# Recognizing a helix and its neighboring strands in a DUF2794 protein

A surface that mixes leucines with charged and polar side chains asks two things of a partner: to cover the hydrocarbon, and to compensate the polar groups for any water they lose. Such a site occurs on a DUF2794 domain-containing protein from Alphaproteobacteria, approached here by a 73-residue minibinder.

Target sequence: MGEVILLSGRRRRYRVVYFCRGELQQLLRLFSRHVECGEWLDYSIDTDERAAVFCVYRRAHDAPLYEIHKIGPEGHCSTHFLTIAGGSIIKRSQRIDSLLRMFEPPLQAVP

Starting binder: GLVLLVIITKTKKFFTAHVFEFDKDDDEGHVMALNFSITIPRTSGNDELDLRELKRLARKLAKENNMAIEFVQ

Predicted structure:
């Protein structure tokens, strides 16, 4: 993996959506928990002018089990986050912590 | 300038250093794409020793690339 270097050898970071440190910390903590229980094997990160995408995989060479997108601002829409599974958006939020709660185990009360 | 940003995660069996490039002059604090990760087993019985070894490997990488390094947990 490397960075795209264009024009005079500089990176394209000014036109690319990136995760920030806090977002990556949350994503990687989540990833680590799911690796621990055997549900996830690996992850990847891809970035372009529209989005940064954190993908998680159950097996090597498979399609991603989940994709977590950070969508940059566009027109009236501010930065927001999506979870995609099976090609469909299954969760949206303006906050990554709210989005990632979908991966927390449900609380169960014992009667 | 560019800094190696290392985010360390822990599972029961492993420590992993996830290595990124970070431009400390970026006002928005954006982190560049992942370069790679380093994973070591937690076999010493002493987390401090295992973490020290992991950080040593990451510092060696930073030195080889003439980059500063920053650890985050």
């Amino acid at each position: 993996m490397g960075e795209v270097i264009l024009l005079s050898g500089r990176r394209r970071r000014y036109r690319v959506v990136y995760f920030c440190r806090g977002e990556l910390q949350q994503l990687l903590r989540l990833f680590s928990r799911h690796v621990e229980c055997g549900e996830w094997l690996d992850y990847s990160i891809d970035t372009d002018e529209r989005a940064a995408v954190f993908c998680v995989y159950r097996r090597a060479h498979d399609a991603p089990l989940y994709e977590i997108h950070k969508i940059g601002p566009e027109g009236h829409c501010s930065t927001h986050f999506l979870t995609i599974a099976g090609g469909s958006i299954i969760k949206r939020s303006q906050r990554i912590d709210s989005l990632l709660r979908m991966f927390e185990p449900p609380l169960q009360a014992v009667p | 300038g560019l800094v190696l940003l290392v985010i360390i995660t822990k599972t029961k069996k492993f420590f992993t250093a996830h290595v990124f490039e970070f431009d400390k002059d970026d006002d928005e604090g954006h982190v560049m794409a992942l370069n790679f990760s380093i994973t070591i087993p937690r076999t010493s019985g002493n987390d401090e020793l295992d973490l020290r070894e992991l950080k040593r490997l990451a510092r060696k990488l930073a030195k080889e690339n003439n980059m500063a390094i920053e650890f985050v947990q």

All structures and changes in binding described here come from computation, not from laboratory measurement. Each variant is made from, and compared with, the incumbent, the best design so far. Mutations are always in the binder.

## The strands facing target R21 and L24

The first variant is L5->W/E21->N. Binder L5 rests against target R21, and binder E21 forms a salt bridge with target R11. With these mutations, the incumbent is predicted to be roughly matched as a binder, and it stays. W5 reaches target L24 as well as R21, N21 finds no lasting partner, and the backbone of binder Q73 loses its hydrogen bond to target R29. Added packing may offset the lost polar contacts, or none may matter much.

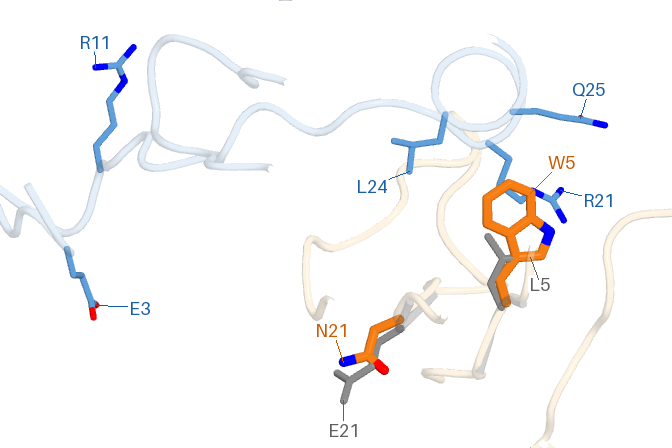
L5->W/E21->N near target R11, R21 and L24, with old side chains gray, new ones orange and target residues blue. Throughout, dashed lines are the polar contacts of just the one model drawn; the text goes by what most predictions agree on, which may be fewer bonds.

F20->V/F22->M replaces two aromatic rings: F20 lies against target L24, L28 and I45, and F22 against target R21. The predicted outcome is little change in affinity, and the incumbent remains. The binder, however, adopts a different pose, with V20 out of steady contact and M22 on target Y18. The tie therefore says little about whether the original pose can spare these rings.

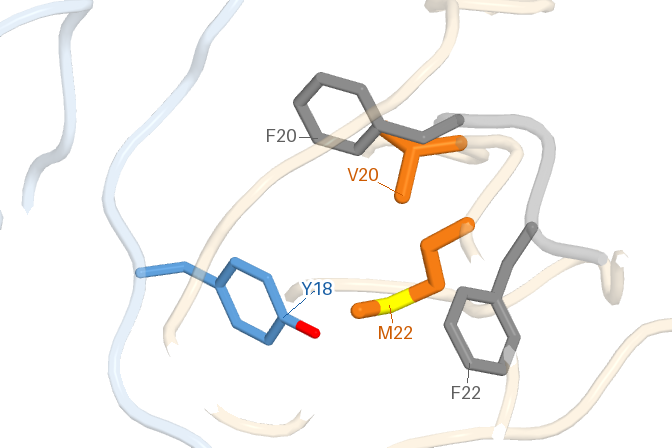
F20->V/F22->M near target Y18, with the old binder laid onto the new pose.

## The loop at target Y18 and its adjoining strands

In M32->L/N35->I, the methionine belongs to a loop and touches target Y18, while the asparagine, in the third strand, has no steady target contact. After these mutations, predicted affinity is higher, and the variant becomes the incumbent. L32 still meets Y18, I35 makes no lasting contact, and binder V31 leaves target C20. The contacts do not explain the gain. Leucine is less flexible than methionine and isoleucine favors strands, so either might steady the binder.

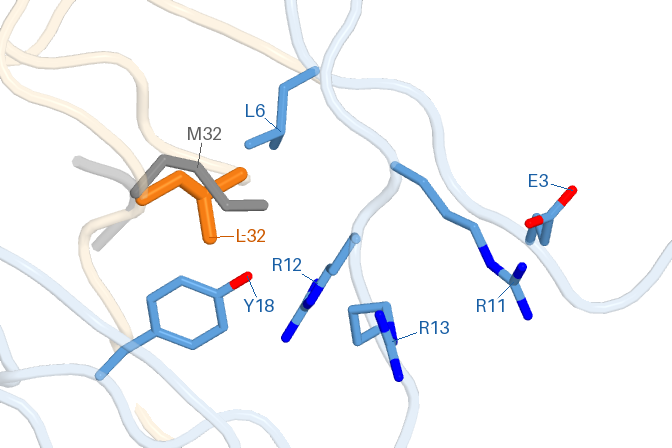
M32->L beside target Y18, with target R11, R12 and R13 also drawn.

F20->V/E21->D again shortens the side chain that spans target L24, L28 and I45. Its neighbor E21 has no steady partner in the new incumbent. The computed verdict is a large loss, and the variant is discarded. No arrangement of the complex is predicted with confidence. Valine probably cannot fill the space of the ring, which would also fit the altered pose seen earlier with V20, although aspartate, a poor strand former, may contribute.

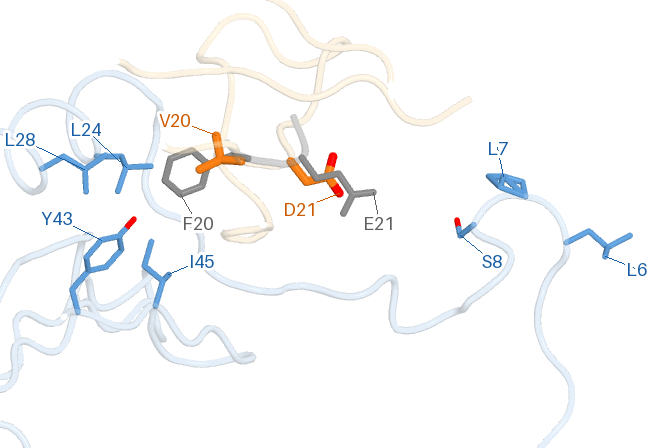
F20->V/E21->D with target L24, L28, Y43 and I45.

E21->V/E70->W removes two acids, the unpaired E21 and the loop residue E70, which forms a salt bridge with target R21. The pair is expected to leave affinity about as it is, and is not retained. Neither new side chain engages the target, while binder V72 now leans on R21. The salt bridge seems dispensable, perhaps because water competes well for exposed charges.

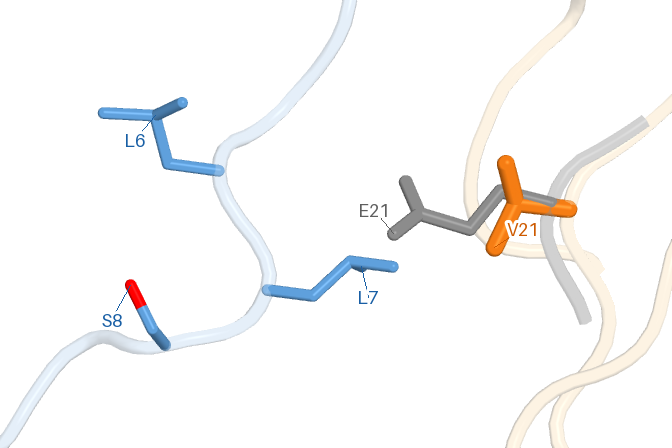
E21->V near target L6, L7 and S8.

## Along the target helix and beside its strands

I7->Y/F22->H alters the first-strand isoleucine that lies across target L24, Q25 and L28, together with the ring on target R21. When these mutations enter the incumbent, modelled binding is essentially unchanged, so neither is kept. Y7 preserves the packing and adds a hydrogen bond to the backbone of R21, and H22 stays against that arginine. Both positions seem to accept a polar ring that covers the same surface.

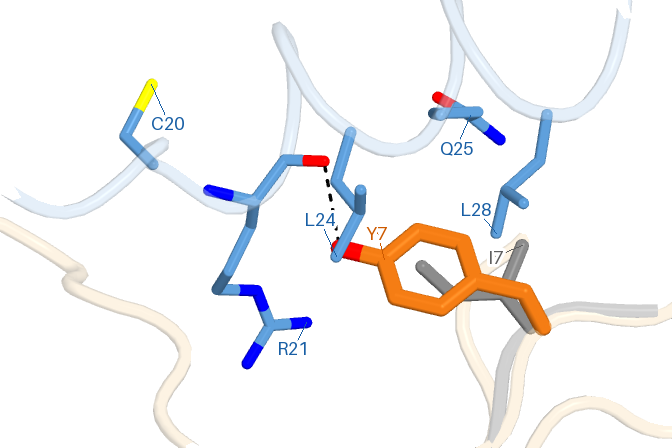
I7->Y with target R21, L24, Q25 and L28.

K12->P/F22->L changes a loop lysine that touches target E36 and hydrogen-bonds to it through the backbone, and again replaces the ring on target R21. With this pair, the incumbent is predicted to be by far the better binder, and it stands. P12 still touches E36 but loses the hydrogen bond, as expected of a residue with no amide hydrogen. L22 loses steady contact with the target. Either defect could account for the result.

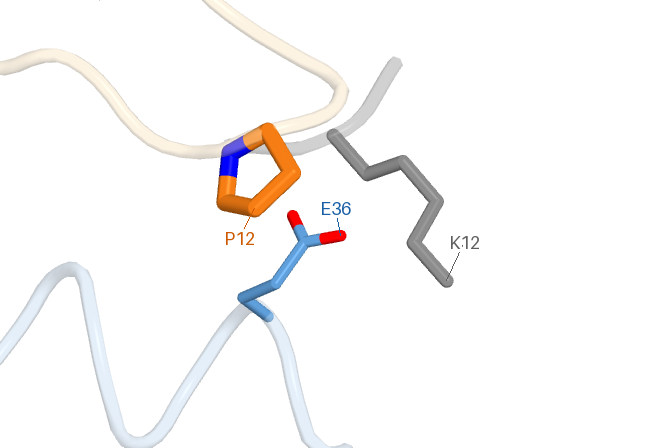
K12->P beside target E36.

In L34->S/M67->L, the leucine sits against target Y43 and the methionine has no regular partner. No appreciable change in affinity is predicted, and the incumbent holds. S34 gives up Y43, but L67 reaches target L7, and binder H30 and L32 both pick up target R12, the histidine through a hydrogen bond. These additions may compensate for the lost packing.

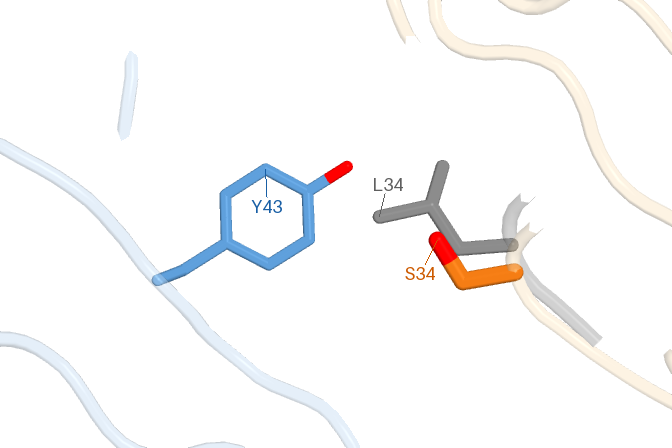
L34->S near target Y43.

L5->Y/K10->T concerns the first strand, where L5 touches target R21 and the backbone of K10 hydrogen-bonds to target S32. Afterward, the computed affinity is about the same, and the mutations are dropped. Y5 keeps R21 and adds a hydrogen bond to target Q25, while T10 preserves the backbone bond. As with tryptophan, a larger ring at position 5 brings extra contact without evident benefit.

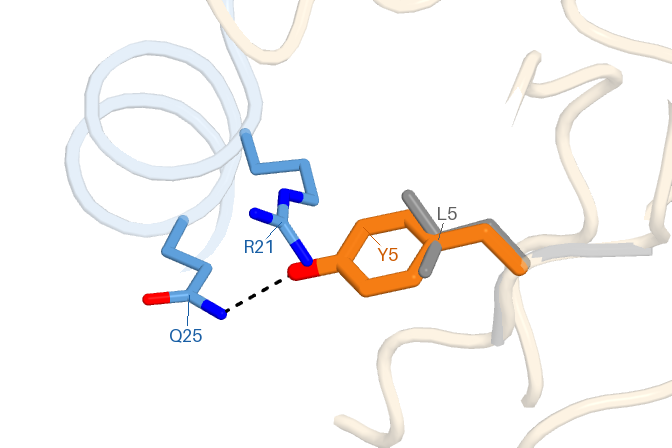
L5->Y with target R21 and Q25.

E21->W/L34->F puts aromatic rings in place of the unpaired glutamate and the leucine on target Y43. The model's verdict is neutral, which leaves the incumbent in place. W21 finds no stable contact, and F34 takes over the packing against Y43. More hydrophobic bulk apparently offers little at these positions.

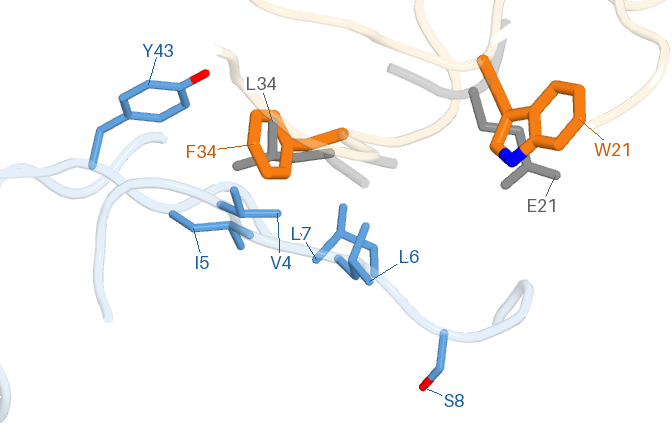
L34->F/E21->W with target Y43 and target residues V4 through S8.

## Target S32 and the loop near target R21

T9->D/H30->W changes a threonine seated against target L28 and S32, and a loop histidine on target Y18. The pair is predicted to weaken affinity greatly and is set aside. The model no longer places the binder with confidence. A carboxylate beside L28 would be costly to strip of water, though the bulky tryptophan could also disturb the loop.

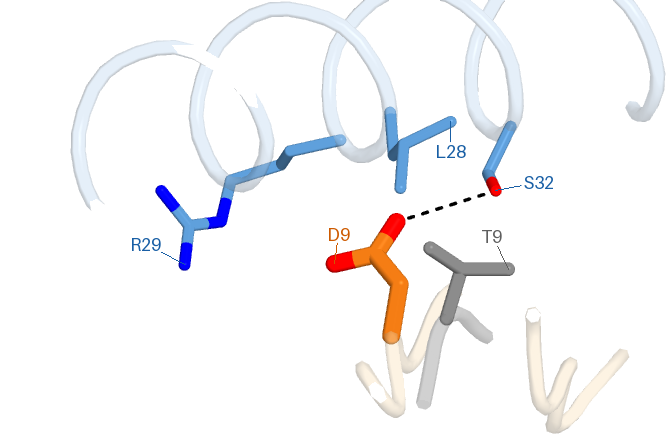
T9->D with target L28, R29 and S32.

T9->Q/E28->V replaces the same threonine, along with a loop glutamate that only grazes target C20. When these mutations are introduced, predicted binding is much weaker, and the incumbent is kept. Q9 touches target L28 and hydrogen-bonds to S32, and V28 settles against C20. However, the backbone bonds from binder K10 to target S32 and from binder G29 to target R21 disappear, as does the contact of binder V31 with R21. Both variants at position 9 suggest that compact, β-branched threonine suits this spot, but neither isolates it.

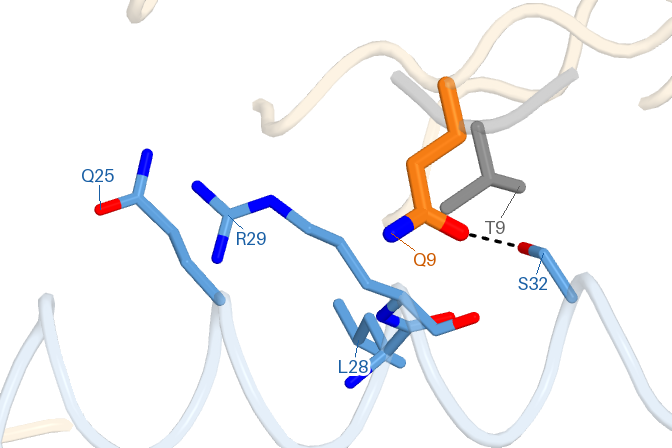
T9->Q with target Q25, L28, R29 and S32.

K10->A/G29->N changes two residues that bind through their main chains, K10 to target S32 and G29 to the backbone of target R21. With these mutations, the incumbent is predicted to be outperformed, and the variant succeeds it. A10 and N29 keep the same hydrogen bonds, so the contacts offer no explanation. Asparagine may restrain the loop while tolerating glycine-like backbone angles, or alanine may help by removing a charge near an arginine-rich surface.

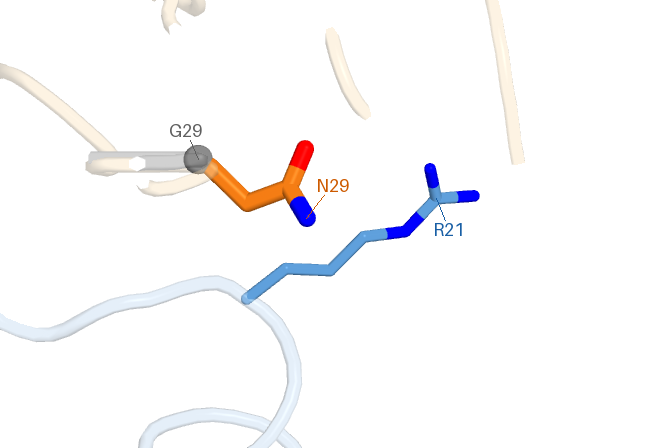
G29->N beside target R21.

## Target Y43 and the surrounding strand positions

In L34->K/N65->K, the leucine contacts target Y43, and the asparagine, in the binder's helix, has no steady target contact. The predicted outcome is a gain of affinity, and both mutations are carried forward. K34 lies against Y43 and also hydrogen-bonds to it, while K65 remains free. Lysine plausibly suits tyrosine by offering a hydrocarbon stem to the ring and an ammonium group to the hydroxyl, although an indirect effect of K65 cannot be excluded.

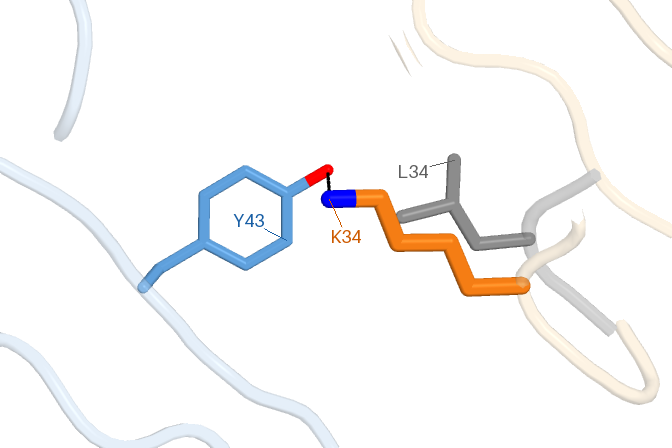
L34->K beside target Y43.

K34->Q/I35->L exchanges that lysine on target Y43 and the adjacent isoleucine, which lacks a target partner. After the exchange, modelled affinity is lower, and the incumbent stays. Q34 retains both packing and hydrogen bonding with Y43, L35 remains out of contact, and the backbone of binder Q73 loses a hydrogen bond to target R21. Hydrogen bonding to Y43 thus seems insufficient by itself. The charge at 34 or the β-branching at 35 may matter.

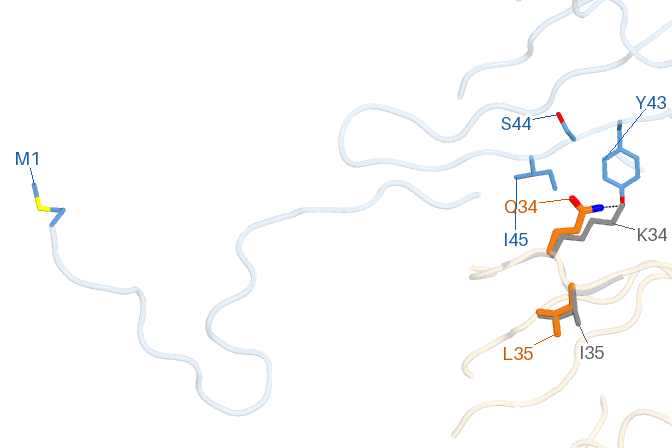
K34->Q/I35->L with target Y43, S44 and I45.

A10->L/F22->Y enlarges the alanine whose backbone binds target S32 and adds a hydroxyl to the ring on target R21. The computed verdict is a loss, and neither mutation is adopted. Both contacts survive. Binder N29 gains packing and binder E70 a salt bridge with R21, and binder V72 meets target Q25, while the bond from binder Q73 to R21 is lost. The cause is unclear, but a longer list of contacts evidently need not mean a better prediction.

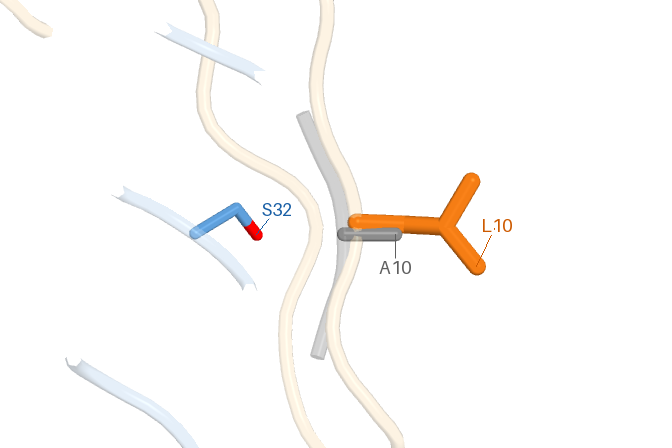
A10->L beside target S32.

E21->L/D23->N neutralizes two second-strand acids, neither in steady contact with the target. Affinity is expected to remain about the same, and the incumbent is unchanged. The new side chains also go unpartnered, and binder F20 slips from target I45. These charges appear to contribute little.

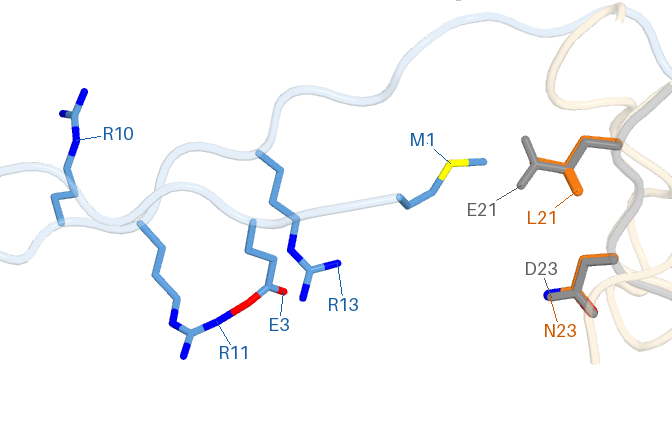
E21->L/D23->N near target R10, R11 and R13.

## The assembled interface

The best design overall carries K10->A/G29->N/M32->L/L34->K/N35->I/N65->K. It is predicted to bind far better than the starting design, through a confidently modelled interface.

Final binder: GLVLLVIITATKKFFTAHVFEFDKDDDENHVLAKIFSITIPRTSGNDELDLRELKRLARKLAKEKNMAIEFVQ

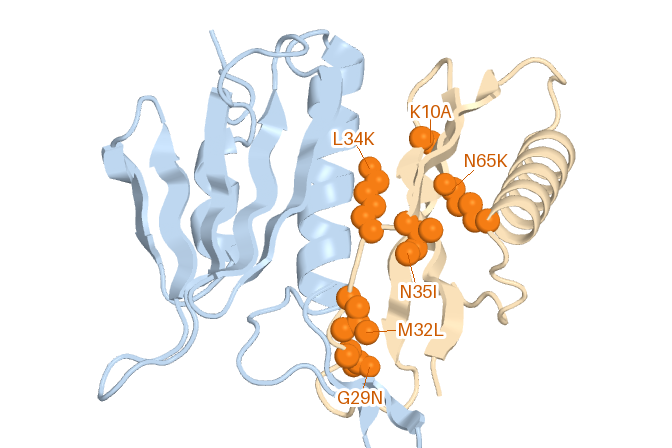
The final complex, with the target pale blue, the binder pale orange and side chains that differ from the start as orange spheres.

The predictions favor a binder that covers target L24 and L28 with a hydrophobic side chain at 7, a compact threonine at 9 and a phenylalanine at 20, which also reaches target I45. Binder H18 and K34 meet target Y43 with both packing and hydrogen bonds. Binder L5 and a ring at 22 lie against target R21, and H30 and L32 against target Y18. Main-chain hydrogen bonds surround this core, from binder 10, 12, 29 and 31 to target S32, E36, R21 and F19, respectively. The favored combination has alanine at 10, asparagine at 29 and isoleucine at 35.

Because mutations come in pairs, the cautions are inferences. The predictions argue against shrinking binder F20, placing aspartate or glutamine at 9, or putting proline at 12, where the backbone bond to target E36 is lost. They show little reward for extra bulk at 5 or for substitutions at 21.